# Redesigning a nanobody against a DUF6948 protein

The target was a DUF6948 domain-containing protein from Alphaproteobacteria.

Target sequence: MSNLDKLTIGEARQLASLFSGALPAQPASGSIQPGARVIVRSRDAGVQYGVLEGYEGSTVHLRDARQMWSWTAAQGGTLIDCARHGVSAGKFSDKADAVTVIGACAIIAVHADAVDSLESRKWK

Starting nanobody, numbered sequentially along the chain: QVQLVESGGGLVQAGGSLRLSCTASGRTFSLVESAWFRQAPGKEREFLATVSWSNGRTYYMDSVKGRFTISRDKGKNTVYLQMDSLKPEDTAVYYCTAASRGTYGYAYWGQGTQVTVSS

Modelled complex:
């Protein structure tokens, strides 16, 4: 790596062009990844919805997050149904910039069709 | 199916600005959200910002908040990333992504556009 520390602008451009298009175009559908919207279930911290920043073990770091204090799935009745179909009712907290859930037992991928209802709920 | 094509990348000096565009084609009526990611050599892919197609709601990661602006133009089926106050650490391949009805997360990805910020 010693010679890479001395790259010129021209060499940096040439190296950057070699990486263009080399990365996978699409991740697998349904995978949990940073930036994805998720619902996190925990025994002691309840249910949280947010943007996944990352996780390690049972600790989950969320951004732009809100607590789902109560919820009614738009179809079905389970929390998984909320993640797939959205909600028709429920009391959700205001947004927090960050929430770290300690002791999570599930990270549930949020389907694109569910996002608008999960984002629009209020406390009332 | 949705296809995404990024443009607007290039070389820019630190402190400069660049505007990336991402034009969507195909079943664009189904778009829900678009997002920008980036990946620098040897680093993990990084989520940057997202915009809702329906109402324009945005969210930004702290690393770019205040410097980058994501927006969309429904008429042109285009998502933009305005990047200001660029730093050498912003050097990466930038990917446009989208979530559509019937998918989980950001299922559609462009091929990426290179942004290089020189000091």

All structures and binding effects described here were predicted by computation, and none was measured.

Design 1. Tyr106Phe, in the nanobody's CDR3, gave a better predicted binder and became the current lead. The tyrosine had rested against target Gly35, whereas the phenylalanine only grazed Gly35 and nearby Gln33 and Ala36. The nanobody shifted, bringing its Tyr59 against target Val51 while giving up contacts with target Gly30 and Pro27. The hydroxyl seemed dispensable, but the ring's own contacts did not explain the gain.

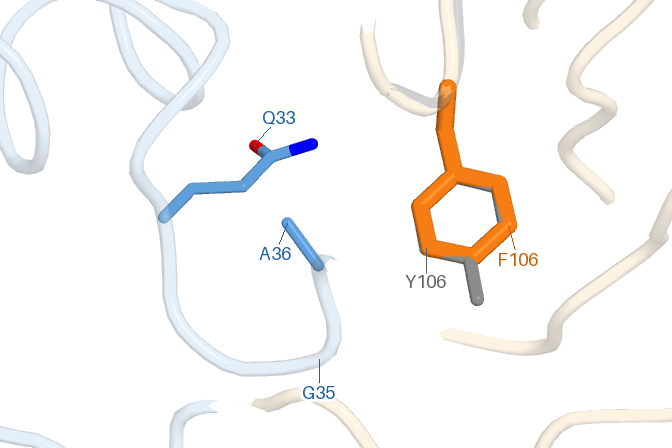
Tyr106Phe with the old binder laid onto the new pose, showing the old side chain in gray, the new one in orange, and target Gln33, Gly35 and Ala36 in blue. Each close-up shows one of several predicted models, with close polar atoms joined by dashes; the text counts only contacts that most of the models share.

Design 2. With Arg57Tyr, in CDR2, the nanobody was far less likely to bind, by the model. The arginine had formed a salt bridge with target Asp64 and lain against target Lys95, despite their like charges. The variant could not be placed reliably, so losing the salt bridge may have been costly in this sequence.

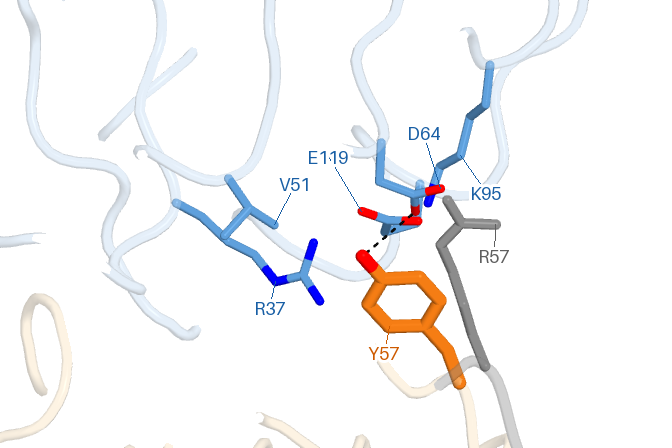
Arg57Tyr among target Arg37, Val51, Asp64, Lys95 and Glu119.

Design 3. Val32Asn, in CDR1, was predicted to be severely damaging. The valine had nestled against target Ala112 and Val115, and no dependable complex emerged with asparagine. Those nonpolar side chains probably offered an amide little in return for the water it would have to shed.

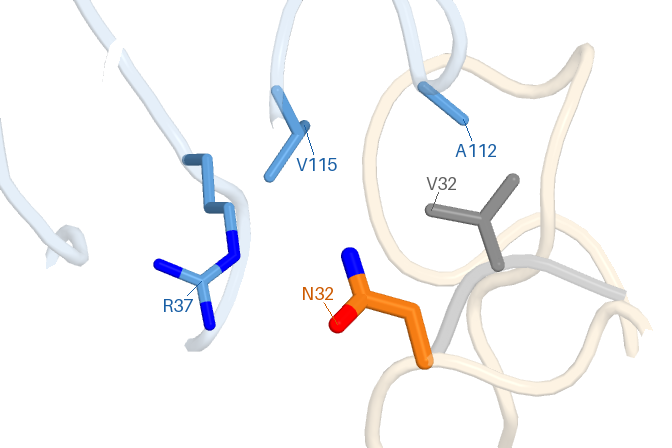
Val32Asn beside target Arg37, Ala112 and Val115.

Design 4. Arg57Leu made a much poorer predicted binder than the current lead. Leucine retained some hydrocarbon bulk but could offer target Asp64 neither a charge nor a hydrogen bond, and the model found no convincing placement. Nonpolar bulk alone seemed a poor match for the charged surface around target Asp64 and Lys95.

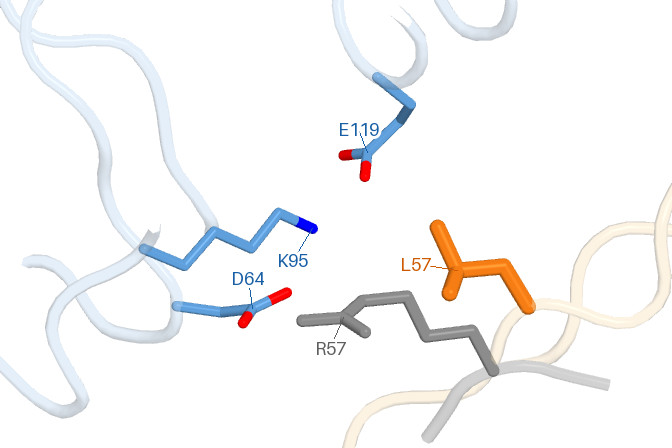
Arg57Leu with target Asp64, Lys95 and Glu119.

Design 5. Predicted affinity was far lower with Tyr59Lys + Ala107Leu. In CDR2, Tyr59 had covered target Val51, Arg63 and Asp64 and hydrogen-bonded to that arginine, while Ala107 in CDR3 had no steady partner. Exchanging the ring for a positive charge beside target Arg63 was the likelier cause, although the complex was uncertain and neither replacement was tried alone.

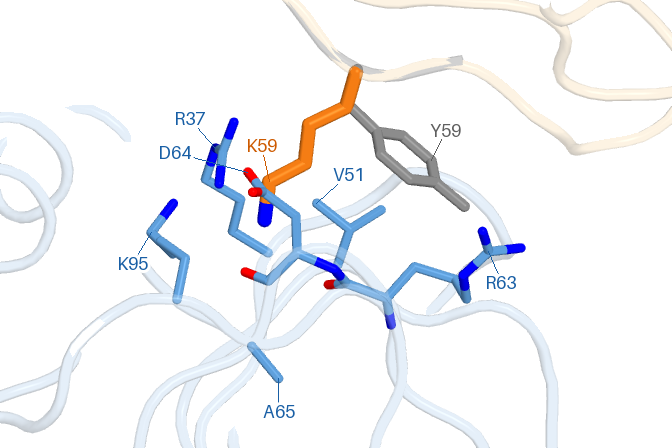
Tyr59Lys laid onto the earlier design's pose, near target Val51, Arg63 and Asp64.

Design 6. Thr103Tyr, in CDR3, was predicted to be tolerated, with no clear gain, and was not kept. The main-chain hydrogen bond to the backbone of target Ala112 survived a shift in pose. The residue's backbone also bonded to target His111, while binder Arg57 stopped resting on target Lys95. Because position 103 engaged through its main chain, the side chain plausibly had freedom to vary.

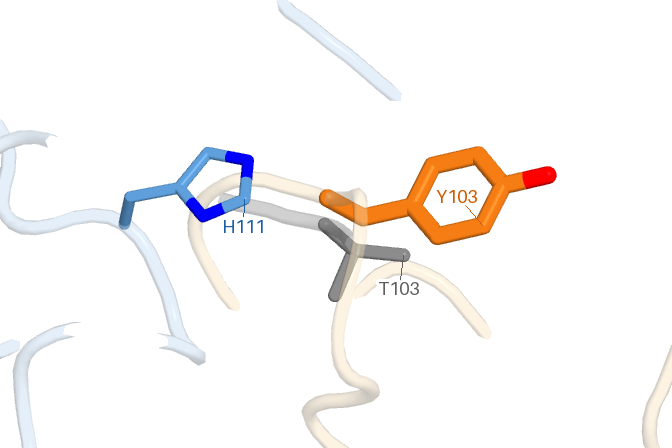
Thr103Tyr beside target His111, with the old binder laid onto the new pose.

Design 7. Ser52Leu, in CDR2, gave a far better predicted binder and became the current lead. The serine had made no steady contact, but in an adjusted pose the leucine reached target Arg37 and Glu119. Charged residues have hydrocarbon stems, and leucine probably filled a gap against these that serine had been too short to span.

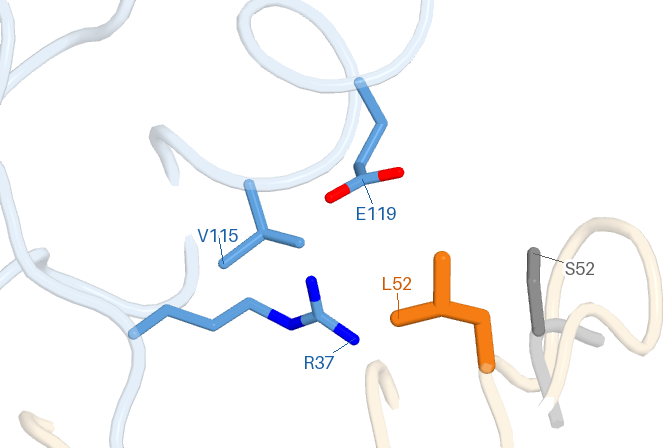
Ser52Leu with target Arg37, Val115 and Glu119.

Design 8. Gly102Glu + Tyr104Val, both in CDR3, left the nanobody much less likely to bind, by the model. The glycine backbone had hydrogen-bonded to target Asp113, and the tyrosine had spread across target Arg84, Ala109, Val110 and His111. No trustworthy arrangement remained. Glutamate may have repelled the aspartate, and valine could hardly cover the same area as a ring, but the two effects could not be separated.

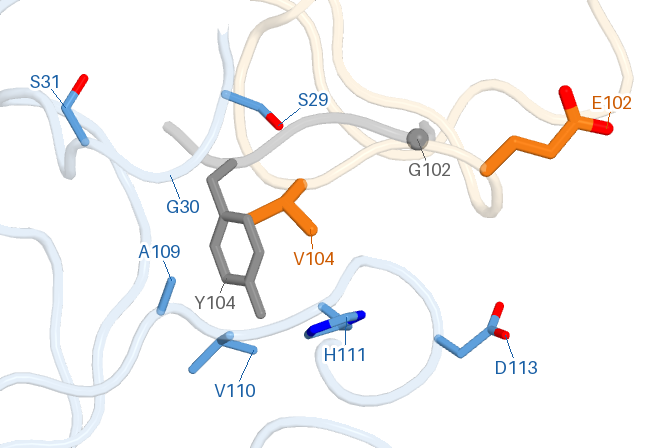
Gly102Glu + Tyr104Val near target Ala109, Val110, His111 and Asp113.

Design 9. Arg57Asp lowered predicted affinity. Reversing the charge removed the salt bridge to target Asp64 and left a carboxylate near target Glu119, where repulsion was likely. As the nanobody moved, its Tyr59 also lost a hydrogen bond to target Arg63, and its Phe106 came away from target Gly35.

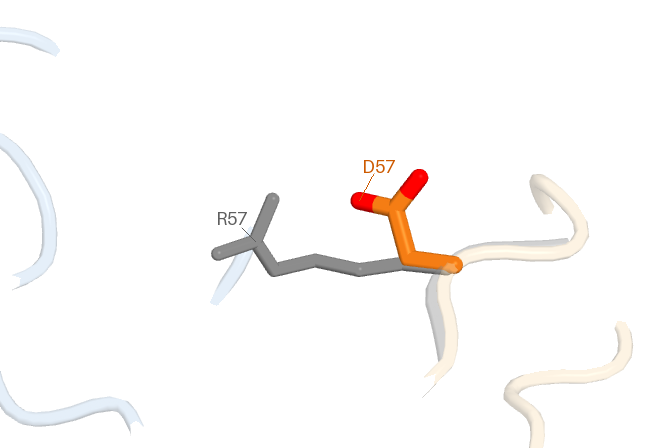
Arg57Asp with the old binder laid onto the new pose and no target residue close enough to be drawn.

Design 10. Gly102Tyr was predicted to be highly damaging. The backbone hydrogen bond to target Asp113 gave way to one with target His111, which also bonded to the backbone of binder Arg101 in the altered pose. These new bonds evidently did not compensate. The loop may have needed glycine's small size, or its unusual backbone freedom, to sit against target Asp113.

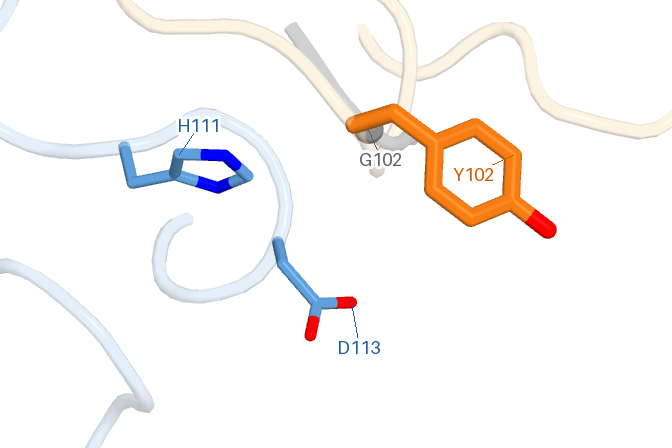
Gly102Tyr with target His111 and Asp113.

Design 11. Predicted affinity was higher with Ser54Lys + Ser100Ala, and both replacements entered the current lead. In CDR2, Ser54 had hydrogen-bonded to target Asp116, which the lysine only brushed. In CDR3, position 100 stayed in faint contact with target Ala112. Attraction between lysine and the acidic target surface might have helped, but the contacts showed no obvious gain, and neither replacement could be credited alone.

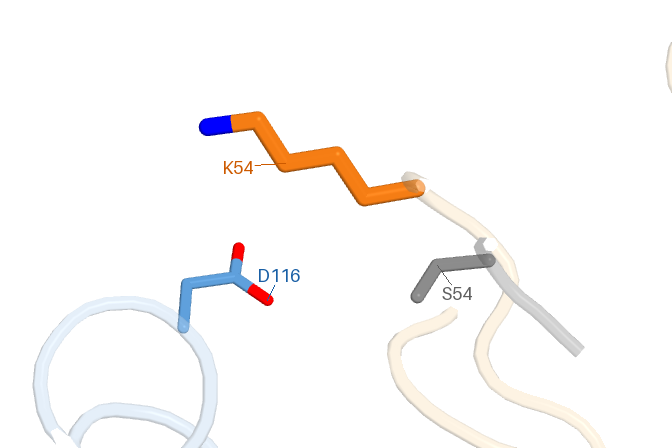
Ser54Lys beside target Asp116.

Design 12. Gly105Val, in CDR3, left predicted affinity about the same and was not carried forward. The glycine had only skimmed target Val110, whereas the valine leaned on target Ala36 and hydrogen-bonded through its backbone to target Ser29. The shifted nanobody gained contacts through Arg45 and Phe106 but lost the hydrogen bond from its Tyr59 to target Arg63. The added contacts thus brought no net predicted benefit.

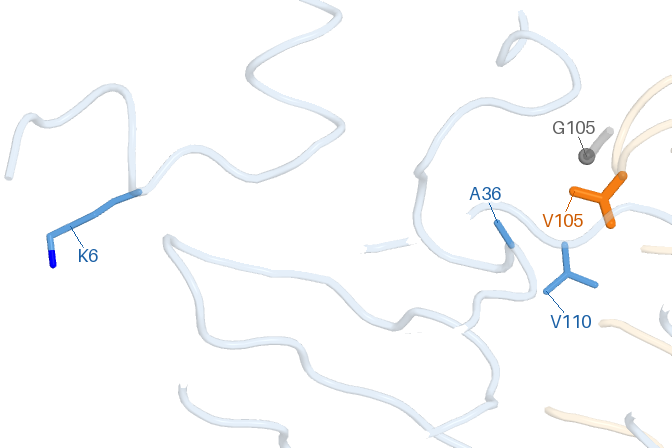
Gly105Val with target Lys6, Ala36 and Val110.

Design 13. Gly102Arg + Tyr108Trp produced a far poorer predicted binder. In CDR3, Tyr108 had made no steady contact, while Gly102 had supplied the backbone bond to target Asp113. The model could not settle on a complex, even though arginine might have complemented that aspartate. This fitted a need for glycine at position 102, though the tryptophan could have contributed.

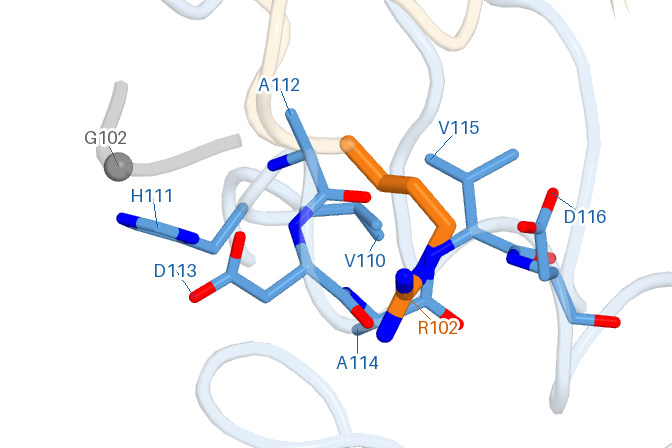
Gly102Arg laid onto the earlier design's pose, beside target residues Val110 through Asp116.

Design 14. With Tyr59Glu + Tyr108Phe, the nanobody was about as likely to bind, by the model, and the current lead stood. The glutamate gave up target Val51 and formed a salt bridge with target Arg63, at the price of lying near negatively charged target Asp64. Binder position 108 still had no steady partner. In the shifted pose, binder Phe47, Met61 and Tyr104 met target Val51, Glu53 and Arg84, respectively, so gains and losses may have balanced.

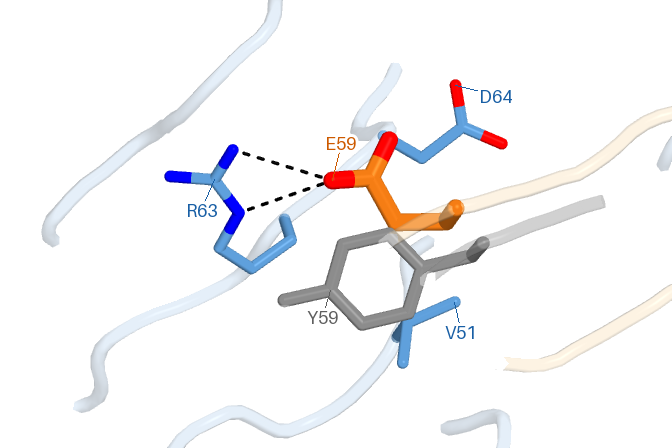
Tyr59Glu with target Val51, Arg63 and Asp64.

Design 15. Leu52Phe + Gly102Glu sharply lowered predicted affinity. The replacements altered both the leucine lying against target Arg37 and Glu119 and the glycine bonded to target Asp113, and no reliable complex resulted. Every other loss of Gly102 had also fared badly, so this design said little about whether phenylalanine could fit at position 52.

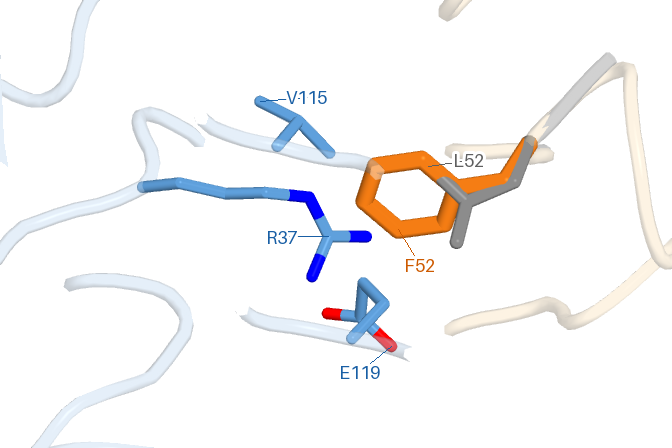
Leu52Phe laid onto the earlier design's pose, near target Arg37, Val115 and Glu119.

Design 16. Arg57Tyr + Thr103Asn was predicted to be advantageous, and the pair joined the current lead. The tyrosine hydrogen-bonded to target Asp64 and Lys95, giving up the salt bridge but removing a positive charge beside that lysine. The asparagine preserved the backbone bonds to target His111 and Ala112. As the nanobody shifted, its Tyr59 gained hydrogen bonds to target Asp97, its Phe47 traded target Pro34 for Val51, and its Leu52 left target Arg37. Arg57Tyr alone had fared very badly in design 2, so its effect apparently depended on Asn103, on the intervening replacements at positions 52, 54 and 100, or on both.

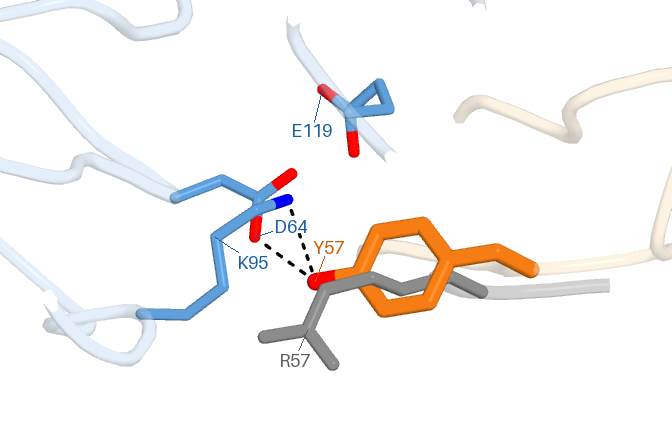
Arg57Tyr with target Asp64, Lys95 and Glu119.

Design 17. Val32Ile + Tyr104Phe gave a much poorer predicted binder. The isoleucine still met target Ala112 and Val115, and the phenylalanine kept the tyrosine's partners. Elsewhere, binder Tyr57 lost its hydrogen bond to target Lys95, and binder Phe106 withdrew from target Gly35. These modest differences did not readily explain so large a drop, which could have come from the extra carbon, the missing hydroxyl or both.

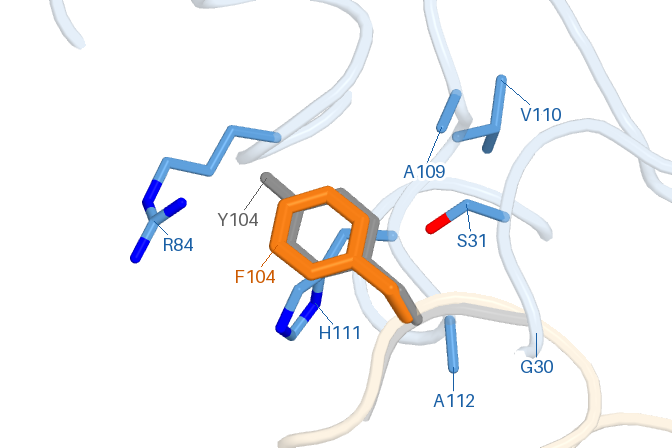
Tyr104Phe near target Arg84, Ala109, Val110 and His111.

The best overall was design 16, a far better predicted binder than the starting nanobody, with a confidently modelled interface. It carried Ser52Leu + Ser54Lys + Arg57Tyr + Ser100Ala + Thr103Asn + Tyr106Phe.

Final sequence: QVQLVESGGGLVQAGGSLRLSCTASGRTFSLVESAWFRQAPGKEREFLATVLWKNGYTYYMDSVKGRFTISRDKGKNTVYLQMDSLKPEDTAVYYCTAAARGNYGFAYWGQGTQVTVSS

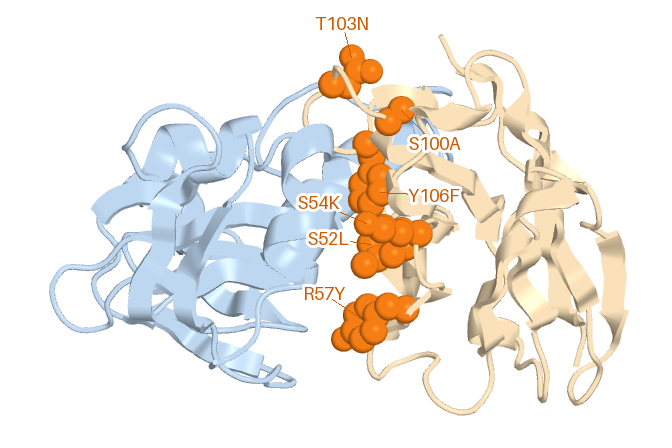
The whole final complex, with the target in pale blue, the binder in pale orange and the side chains that differ from the start as orange spheres.

The predictions favored a binder whose CDR3 backbone hydrogen-bonded to target His111, Ala112 and Asp113. That loop did best with glycine at 102, while position 103 accepted threonine, tyrosine or asparagine. Binder Tyr104 provided a broad aromatic contact, and phenylalanine was preferred to tyrosine at 106, beside target Gly35. Aliphatic side chains suited binder position 32, with valine against target Ala112 and Val115, and position 52, where leucine beside target Glu119 gave the largest predicted gain.

On the target's charged surface, the favored design used hydrogen-bonding rings: binder Tyr57 for target Asp64 and Lys95, and binder Tyr59 for target Arg63 and Asp97. Glutamate at 59 was also tolerated in a paired replacement. Binder Lys54 lay against target Asp116, and salt bridges joined binder Glu33 and Asp62 to target Arg37 and Arg63, although those two acids were never varied.

The predictions argued against replacing binder Gly102, putting asparagine at 32, or using leucine or aspartate at 57. Paired replacements also cast doubt on lysine at 59, isoleucine at 32 and substitutes for Tyr104. Tyrosine at 57 was favored only together with the other replacements of the final design.